Side-chain swaps in a minibinder against UPF0102 protein HHL09_03200

The target is UPF0102 protein HHL09_03200 from Verrucomicrobiales.

Target sequence: MTAEGAGIGSAAIGVLGEKIARAWLTANGAKVIYRNFKGPMGGEVDIVAREGKLLLFTEVKTRRAGGLGRPLDAVGREKERLIERGANAWLRLLGTREIPWRFDVIEVILTHGEKPVVRRVENAF

Starting binder sequence: SKEERLKRYEEAAFWKSEEQFKAFIREVAGGPSLTESQLDLLWSWWKPFQDEMRKKYDELKAQ

The two are predicted to dock like this:
């Protein structure tokens, strides 16, 4: 067990969580448009999706369960700015800001021996 | 539409075999440092989720 091993494990958890989140969005009627968008000025968005005309700029938070509750963790202020910057870059490429959009967080909770649990927080910031 | 929803399920790659899933994770998430036990654990979460999505797909298709 090393920091490198733990980091690689966290990356794999994140990749799985993002795959689950995209599939969950599809199952709930959204169209996934893009994943892992990086803006030219350093913004980022994990998932860009659409429900009808509503653009969903979505952050995915994946954790392994052991707690009792579902804390509203932990898109910090700096991460919010990165996501906002990414969304602005997306809208600039789209050529309009005259469509509705919002920022969502999808939490993916992985519990040994159980099916993943997915929770969406709409309008998270 | 129903056809569009079905296509989105298919495109989400819900149907990966265990071998395809593990190859994908190795490629994307750092390859040789993942042990087989770690890959088994990741698969243990994906498979029942995929099975549920497949069930929903089959139900939608049957309507």
């Amino acid at each position: 067990m090393t920091a490198e091993g733990a980091g690689i494990g966290s990356a794999a958890i994140g990749v799985l969580g993002e795959k689950i989140a995209r599939a969950w969005l599809t199952a709930n009627g959204a169209k996934v448009i893009y994943r892992n968008f990086k803006g030219p000025m350093g913004g980022e968005v994990d998932i860009v999706a659409r429900e009808g005309k509503l653009l969903l700029f979505t952050e995915v938070k994946t954790r392994r369960a052991g707690g009792l509750g579902r804390p509203l963790d932990a898109v910090g202020r700096e991460k919010e700015r990165l996501i906002e910057r990414g969304a602005n870059a997306w809208l600039r490429l789209l050529g309009t800001r005259e469509i509705p959009w919002r920022f969502d967080v999808i939490e993916v909770i992985l519990t040994h021996g159980e099916k993943p649990v997915v929770r969406r927080v709409e309008n998270a910031f | 539409s129903k056809e569009e929803r079905l296509k989105r399920y298919e495109e989400a790659a819900f149907w990966k075999s265990e071998e395809q899933f593990k190859a994908f994770i190795r490629e994307v998430a750092g390859g040789p440092s993942l042990t087989e036990s770690q890959l088994d654990l990741l698969w243990s979460w994906w498979k029942p989720f995929q099975d549920e999505m497949r069930k929903k797909y089959d139900e939608l298709k049957a309507q």

All structures and binding effects here are computed, so experiments could tell a different story.

The first step, F21Y, adds a hydroxyl to the binder's Phe21, which rests on target Leu16 from helix 2. In the prediction, the mutant looks like a large setback. Tyr21 only grazes Leu16, and binder Phe24 leaves target Val15, suggesting that this nonpolar patch accommodates a hydroxyl poorly. The starting design remains the reference, the best so far, on which each new swap is made.

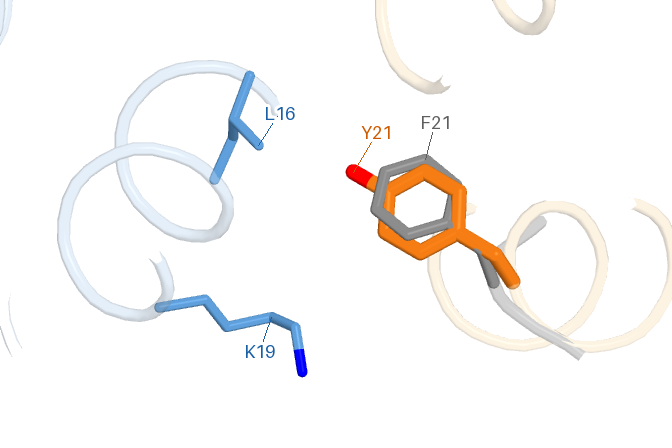
F21Y beside target Leu16 and Lys19, with the old side chain gray, the new one orange and target residues blue. In every panel, a dashed line is a polar contact in that particular model; the text goes by what most predictions agree on, which may be fewer bonds.

F14M+L42I changes the binder's loop residue Phe14, on target Ala23, and its helix 3 residue Leu42, on target Ala12 and Leu16. The pair is a non-event for predicted binding. Met14 adds target Thr26 and binder Phe24 reaches target Lys19, while Ile42 gives up Ala12, so gains and losses may cancel.

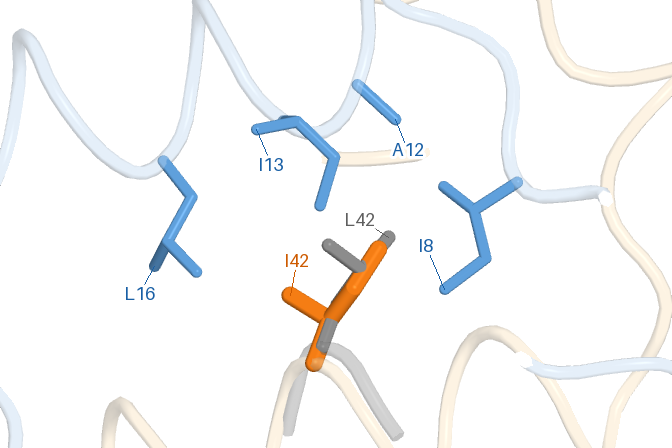
L42I with target Ile8, Ala12, Ile13 and Leu16.

G31D replaces a binder loop glycine that has no lasting contact with the target. The variant is predicted to enhance affinity and becomes the reference. Asp31 finds no steady partner either, but binder Phe24 gains target Lys19 and binder Ala29 gains target Ala11, while binder Trp45 loses target Ile13. The effect may be indirect, through a less flexible loop.

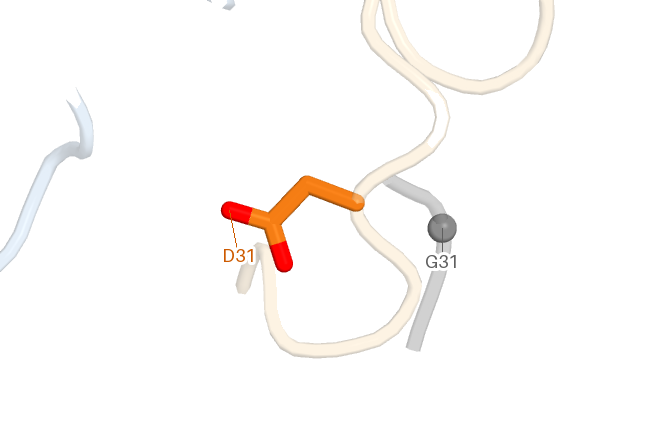
G31D, with no target residue near enough to draw.

Q38V+L42W alters two helix 3 residues of the binder: Gln38, on target Ile8, and Leu42, now on target Ile8 and Leu16. The modelled mutant looks far worse and cannot be placed reliably on the target. Tryptophan may be too bulky here, and valine suits helices less well, but the two effects cannot be separated.

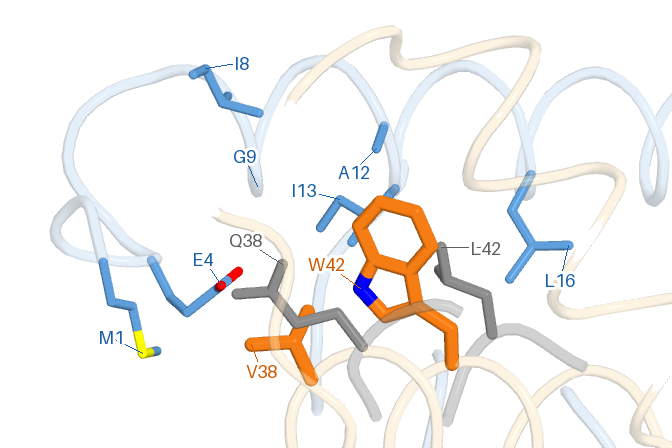
Q38V+L42W among target residues including Glu4, Ile8, Ala12 and Leu16.

L41E puts a charge on helix 3, where the binder's Leu41 brushes target Gly5, Ile8, Arg64 and His112. Computed binding hardly moves. Glu41 leans on Ile8, forms a salt bridge with Arg64 and hydrogen-bonds to His112, yet these bonds may only repay the cost of taking water from the carboxylate.

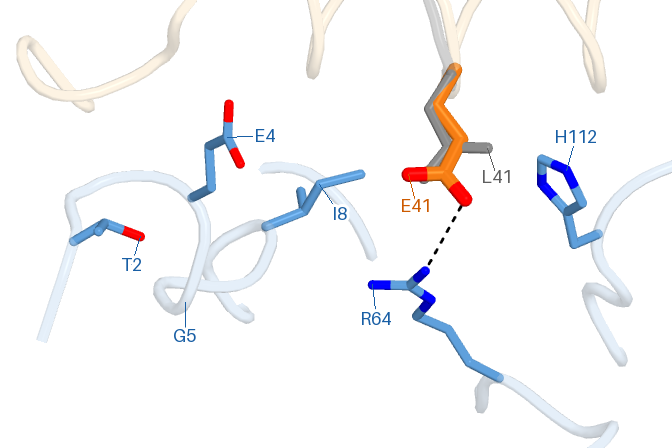
L41E with target neighbors including Ile8, Arg64 and His112.

R8G+L41Y changes that same lightly engaged leucine along with the binder's Arg8, which lies against target Lys31 from helix 1. Predicted affinity is sharply reduced, and no trustworthy bound arrangement emerges. Glycine could loosen helix 1, or tyrosine could crowd its neighbors.

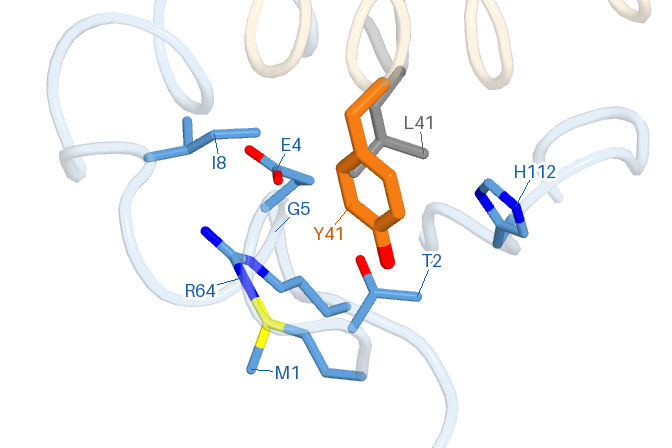
L41Y with target neighbors including Gly5, Ile8, Arg64 and His112.

R8V changes only the binder arginine that meets target Lys31. This mutant also looks like a large step backward in the prediction, with its position on the target uncertain. Glycine and valine both lack arginine's reach and are poorer helix formers, so either property could matter.

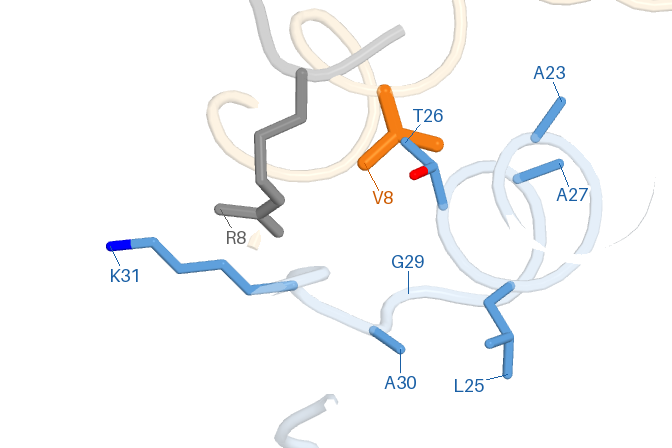
R8V laid onto the earlier design's pose, near target Ala27, Gly29 and Lys31.

P48Q replaces the binder's helix 3 proline, which sits against target Lys115. The swap is neither gain nor loss for modelled binding. Gln48 touches target Glu114 and Lys115 and hydrogen-bonds to their backbone. Shifts elsewhere may offset this: binder Arg8 trades target Lys31 for Gly29, and target Ala27 loses binder Met53 while gaining binder Ala12.

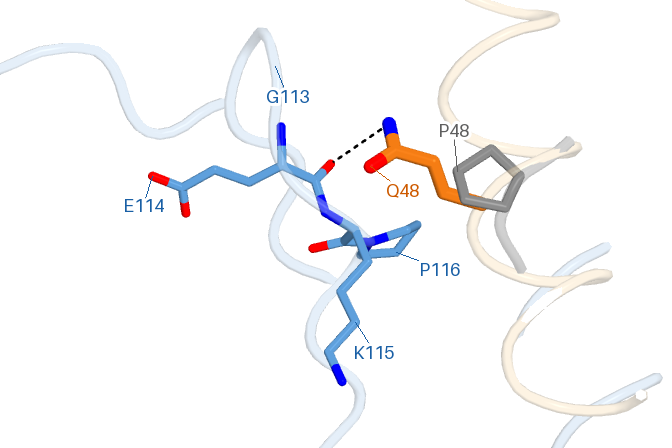
P48Q with target Gly113, Glu114, Lys115 and Pro116.

V28L lengthens the binder's helix 2 valine, which touches target Val15. The change is computed to be affinity-neutral. Leu28 keeps the same partner, and new contacts from binder Tyr9 to target Thr26 and binder Met53 to target Ala23 apparently add little.

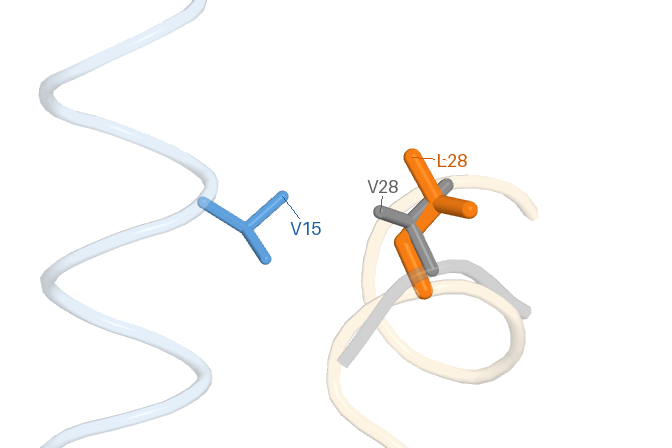
V28L beside target Val15.

V28E+E52H changes that valine on target Val15 together with the binder's Glu52, which forms a salt bridge from helix 3 to target Lys115. The modelled mutant looks like an improvement, and both swaps enter the reference. Glu28 keeps Val15 and pairs with target Arg35, while His52 stays against Lys115 without the bridge. Binder Ile25 also gains target Leu16, and binder Trp45 gains target Pro116. The new charge pair may help, but neither swap can be credited alone.

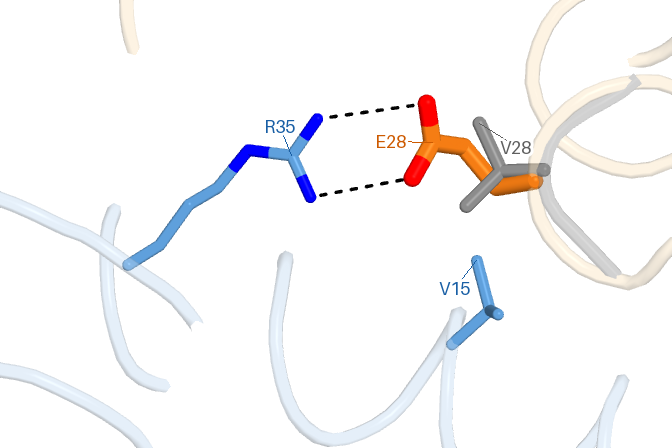
V28E with target Val15 and Arg35.

W15F shrinks a binder loop tryptophan that lies along target Lys19. It is a gain for predicted binding and is carried forward. Phe15 retains Lys19, binder Arg5 gains a hydrogen bond to the backbone of target Ala27, and binder Met53 leaves that alanine. The smaller ring perhaps lets helix 1 settle more favorably.

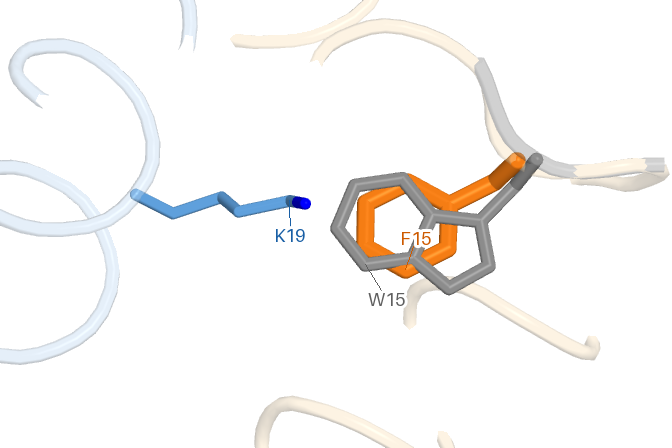
W15F beside target Lys19.

H52L removes the binder histidine resting on target Lys115. Modelled affinity is essentially unchanged. Leu52 holds no steady contact, which suggests that touching this lysine from here contributes little.

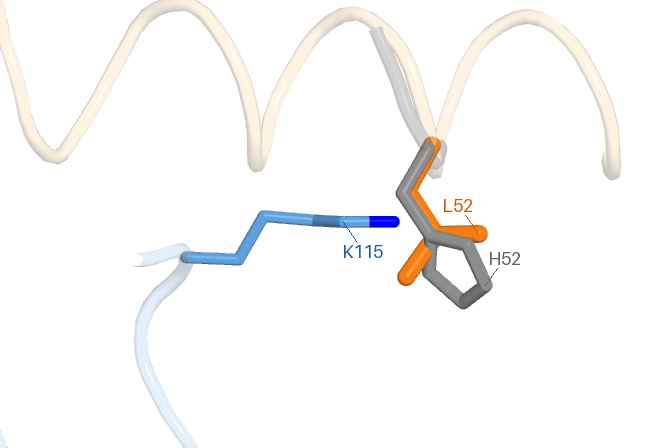
H52L beside target Lys115.

E28W replaces the binder glutamate that touches target Val15 and pairs with target Arg35. In the prediction it looks like a wash. Trp28 lies against both, so either its broad ring compensates for the salt bridge or the bridge is worth little.

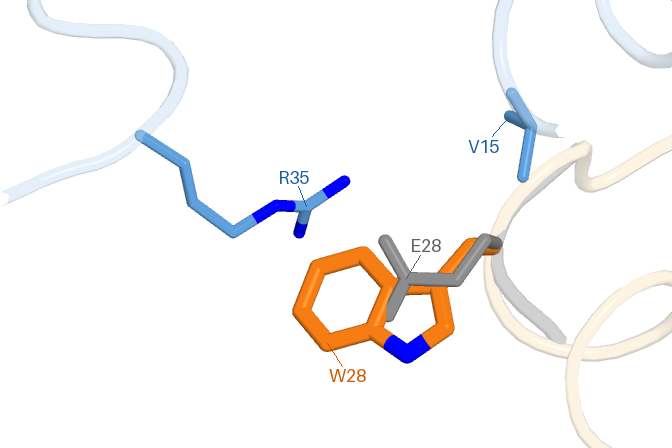
E28W with target Val15 and Arg35.

Q38D shortens and charges the binder's Gln38, which now hydrogen-bonds to the backbone of target Glu4 as well as touching Ile8. The swap is a non-event for computed binding. Asp38 keeps only Ile8, so the hydrogen bond appears dispensable.

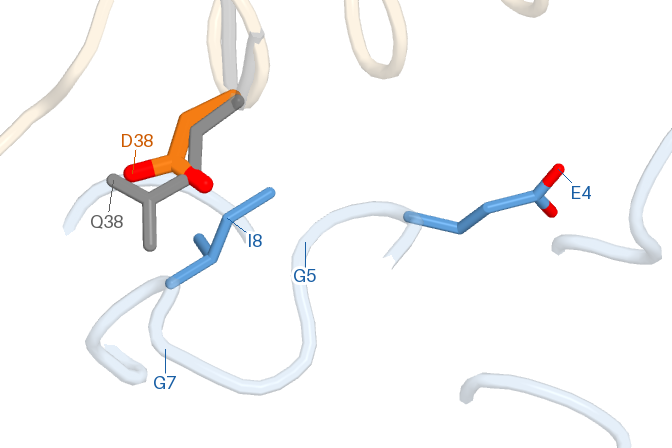
Q38D with target Glu4, Gly5, Gly7 and Ile8.

F49Y adds a hydroxyl to the binder's helix 3 ring over target Ile20, Ala23 and Pro116. The variant is predicted to be affinity-neutral. Tyr49 exchanges Ala23 for target Val118, and binder Met53 regains target Ala27. This site seems to leave room for the ring to adjust.

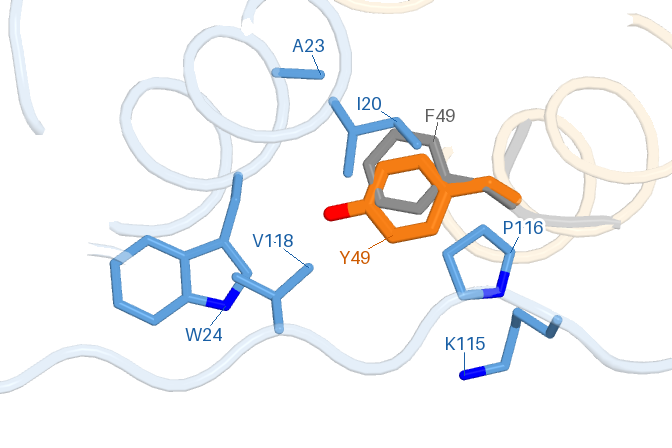
F49Y among target residues including Ile20, Ala23, Pro116 and Val118.

W45K replaces the binder's helix 3 tryptophan, which spans target Leu16, Arg64, Leu110 and Thr111 and hydrogen-bonds to the Thr111 backbone. The modelled mutant looks level with the reference. Lys45 loses Arg64 and Leu110, and binder Leu42 slips off Leu16. However, the lysine keeps Leu16, Thr111 and the hydrogen bond, which may be the useful part of the tryptophan's role.

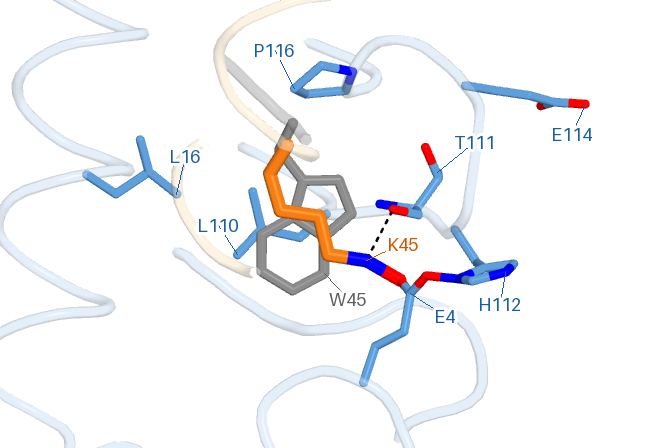
W45K among target residues including Leu16, Leu110 and Thr111.

D31N removes the charge from the binder's loop aspartate, which just grazes target Gly9. Predicted binding neither gains nor loses. Asn31 has no steady partner, and binder Leu42 loses target Ile8. The earlier benefit at this position therefore probably owes more to replacing glycine than to adding charge.

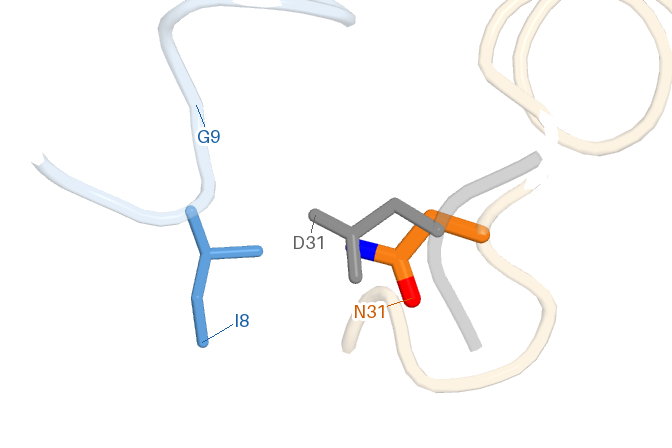
D31N near target Ile8 and Gly9.

Q38N shortens the binder glutamine that contacts target Ile8 and the Glu4 backbone, this time keeping the amide. Computed affinity stays about the same. Like aspartate, Asn38 retains Ile8 without the hydrogen bond, again implying that the bond matters little.

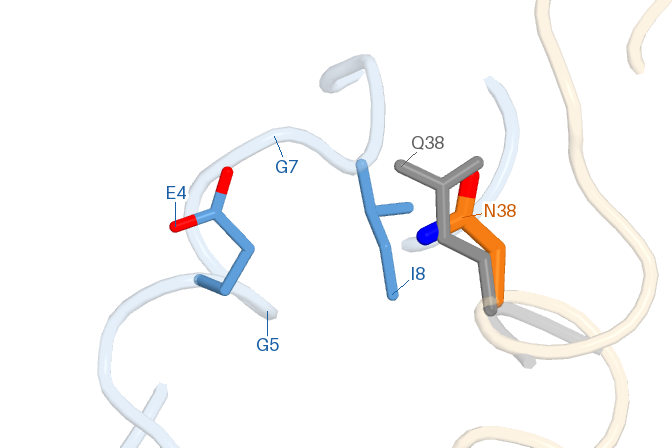
Q38N with target Glu4, Gly5, Gly7 and Ile8.

L42I, now on its own, moves the branch point of the binder leucine on target Ile8 and Leu16. The prediction makes it look like a wash. Ile42 keeps both partners, as might be expected of a nonpolar side chain of equal size.

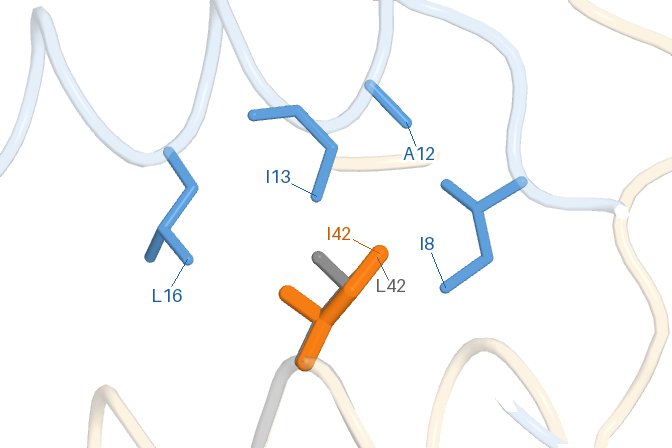
L42I with target Ile8, Ala12, Ile13 and Leu16.

The best design overall carries W15F+V28E+G31D+E52H. It is predicted to bind far better than the start, and its interface is modelled with confidence.

Final binder sequence: SKEERLKRYEEAAFFKSEEQFKAFIREEAGDPSLTESQLDLLWSWWKPFQDHMRKKYDELKAQ

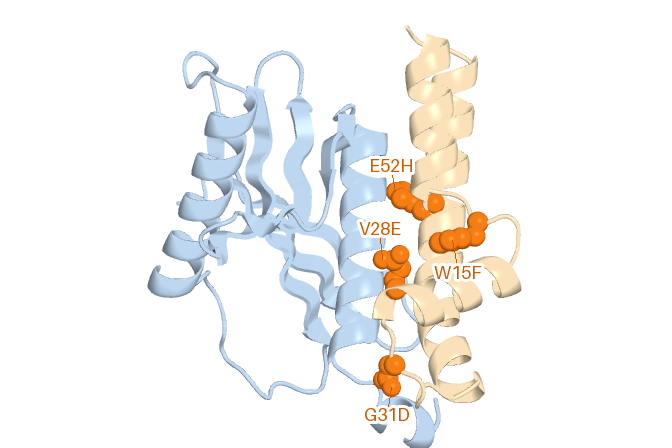
The whole final complex, with the target pale blue, the binder pale orange and side chains that differ from the start as orange spheres.

The predictions favor a binder that covers the target's Ile8, Ala12, Val15, Leu16 and Ile20 with nonpolar side chains. The binder's Phe21, Phe24, Ile25, Ala29, Leu34, Leu42, Trp46 and Phe49 supply much of that cover, although several are never varied. Position 21 prefers phenylalanine to tyrosine, whereas position 49 accepts either, and position 42 takes leucine or isoleucine. At binder position 45, tryptophan and lysine both serve, each able to donate a hydrogen bond to the backbone of target Thr111.

Around this core, the favored binder keeps Arg8, sets Phe15 against target Lys19, and has aspartate or asparagine in place of glycine at loop position 31. Its Glu28 and His52 are favored as a pair, though tryptophan at 28 or leucine at 52 does about as well. Extra polar bonds from binder positions 38, 41 and 48 bring no clear predicted benefit. The changes the predictions warn against are a hydroxyl at position 21, valine at position 8, and the combinations R8G+L41Y and Q38V+L42W.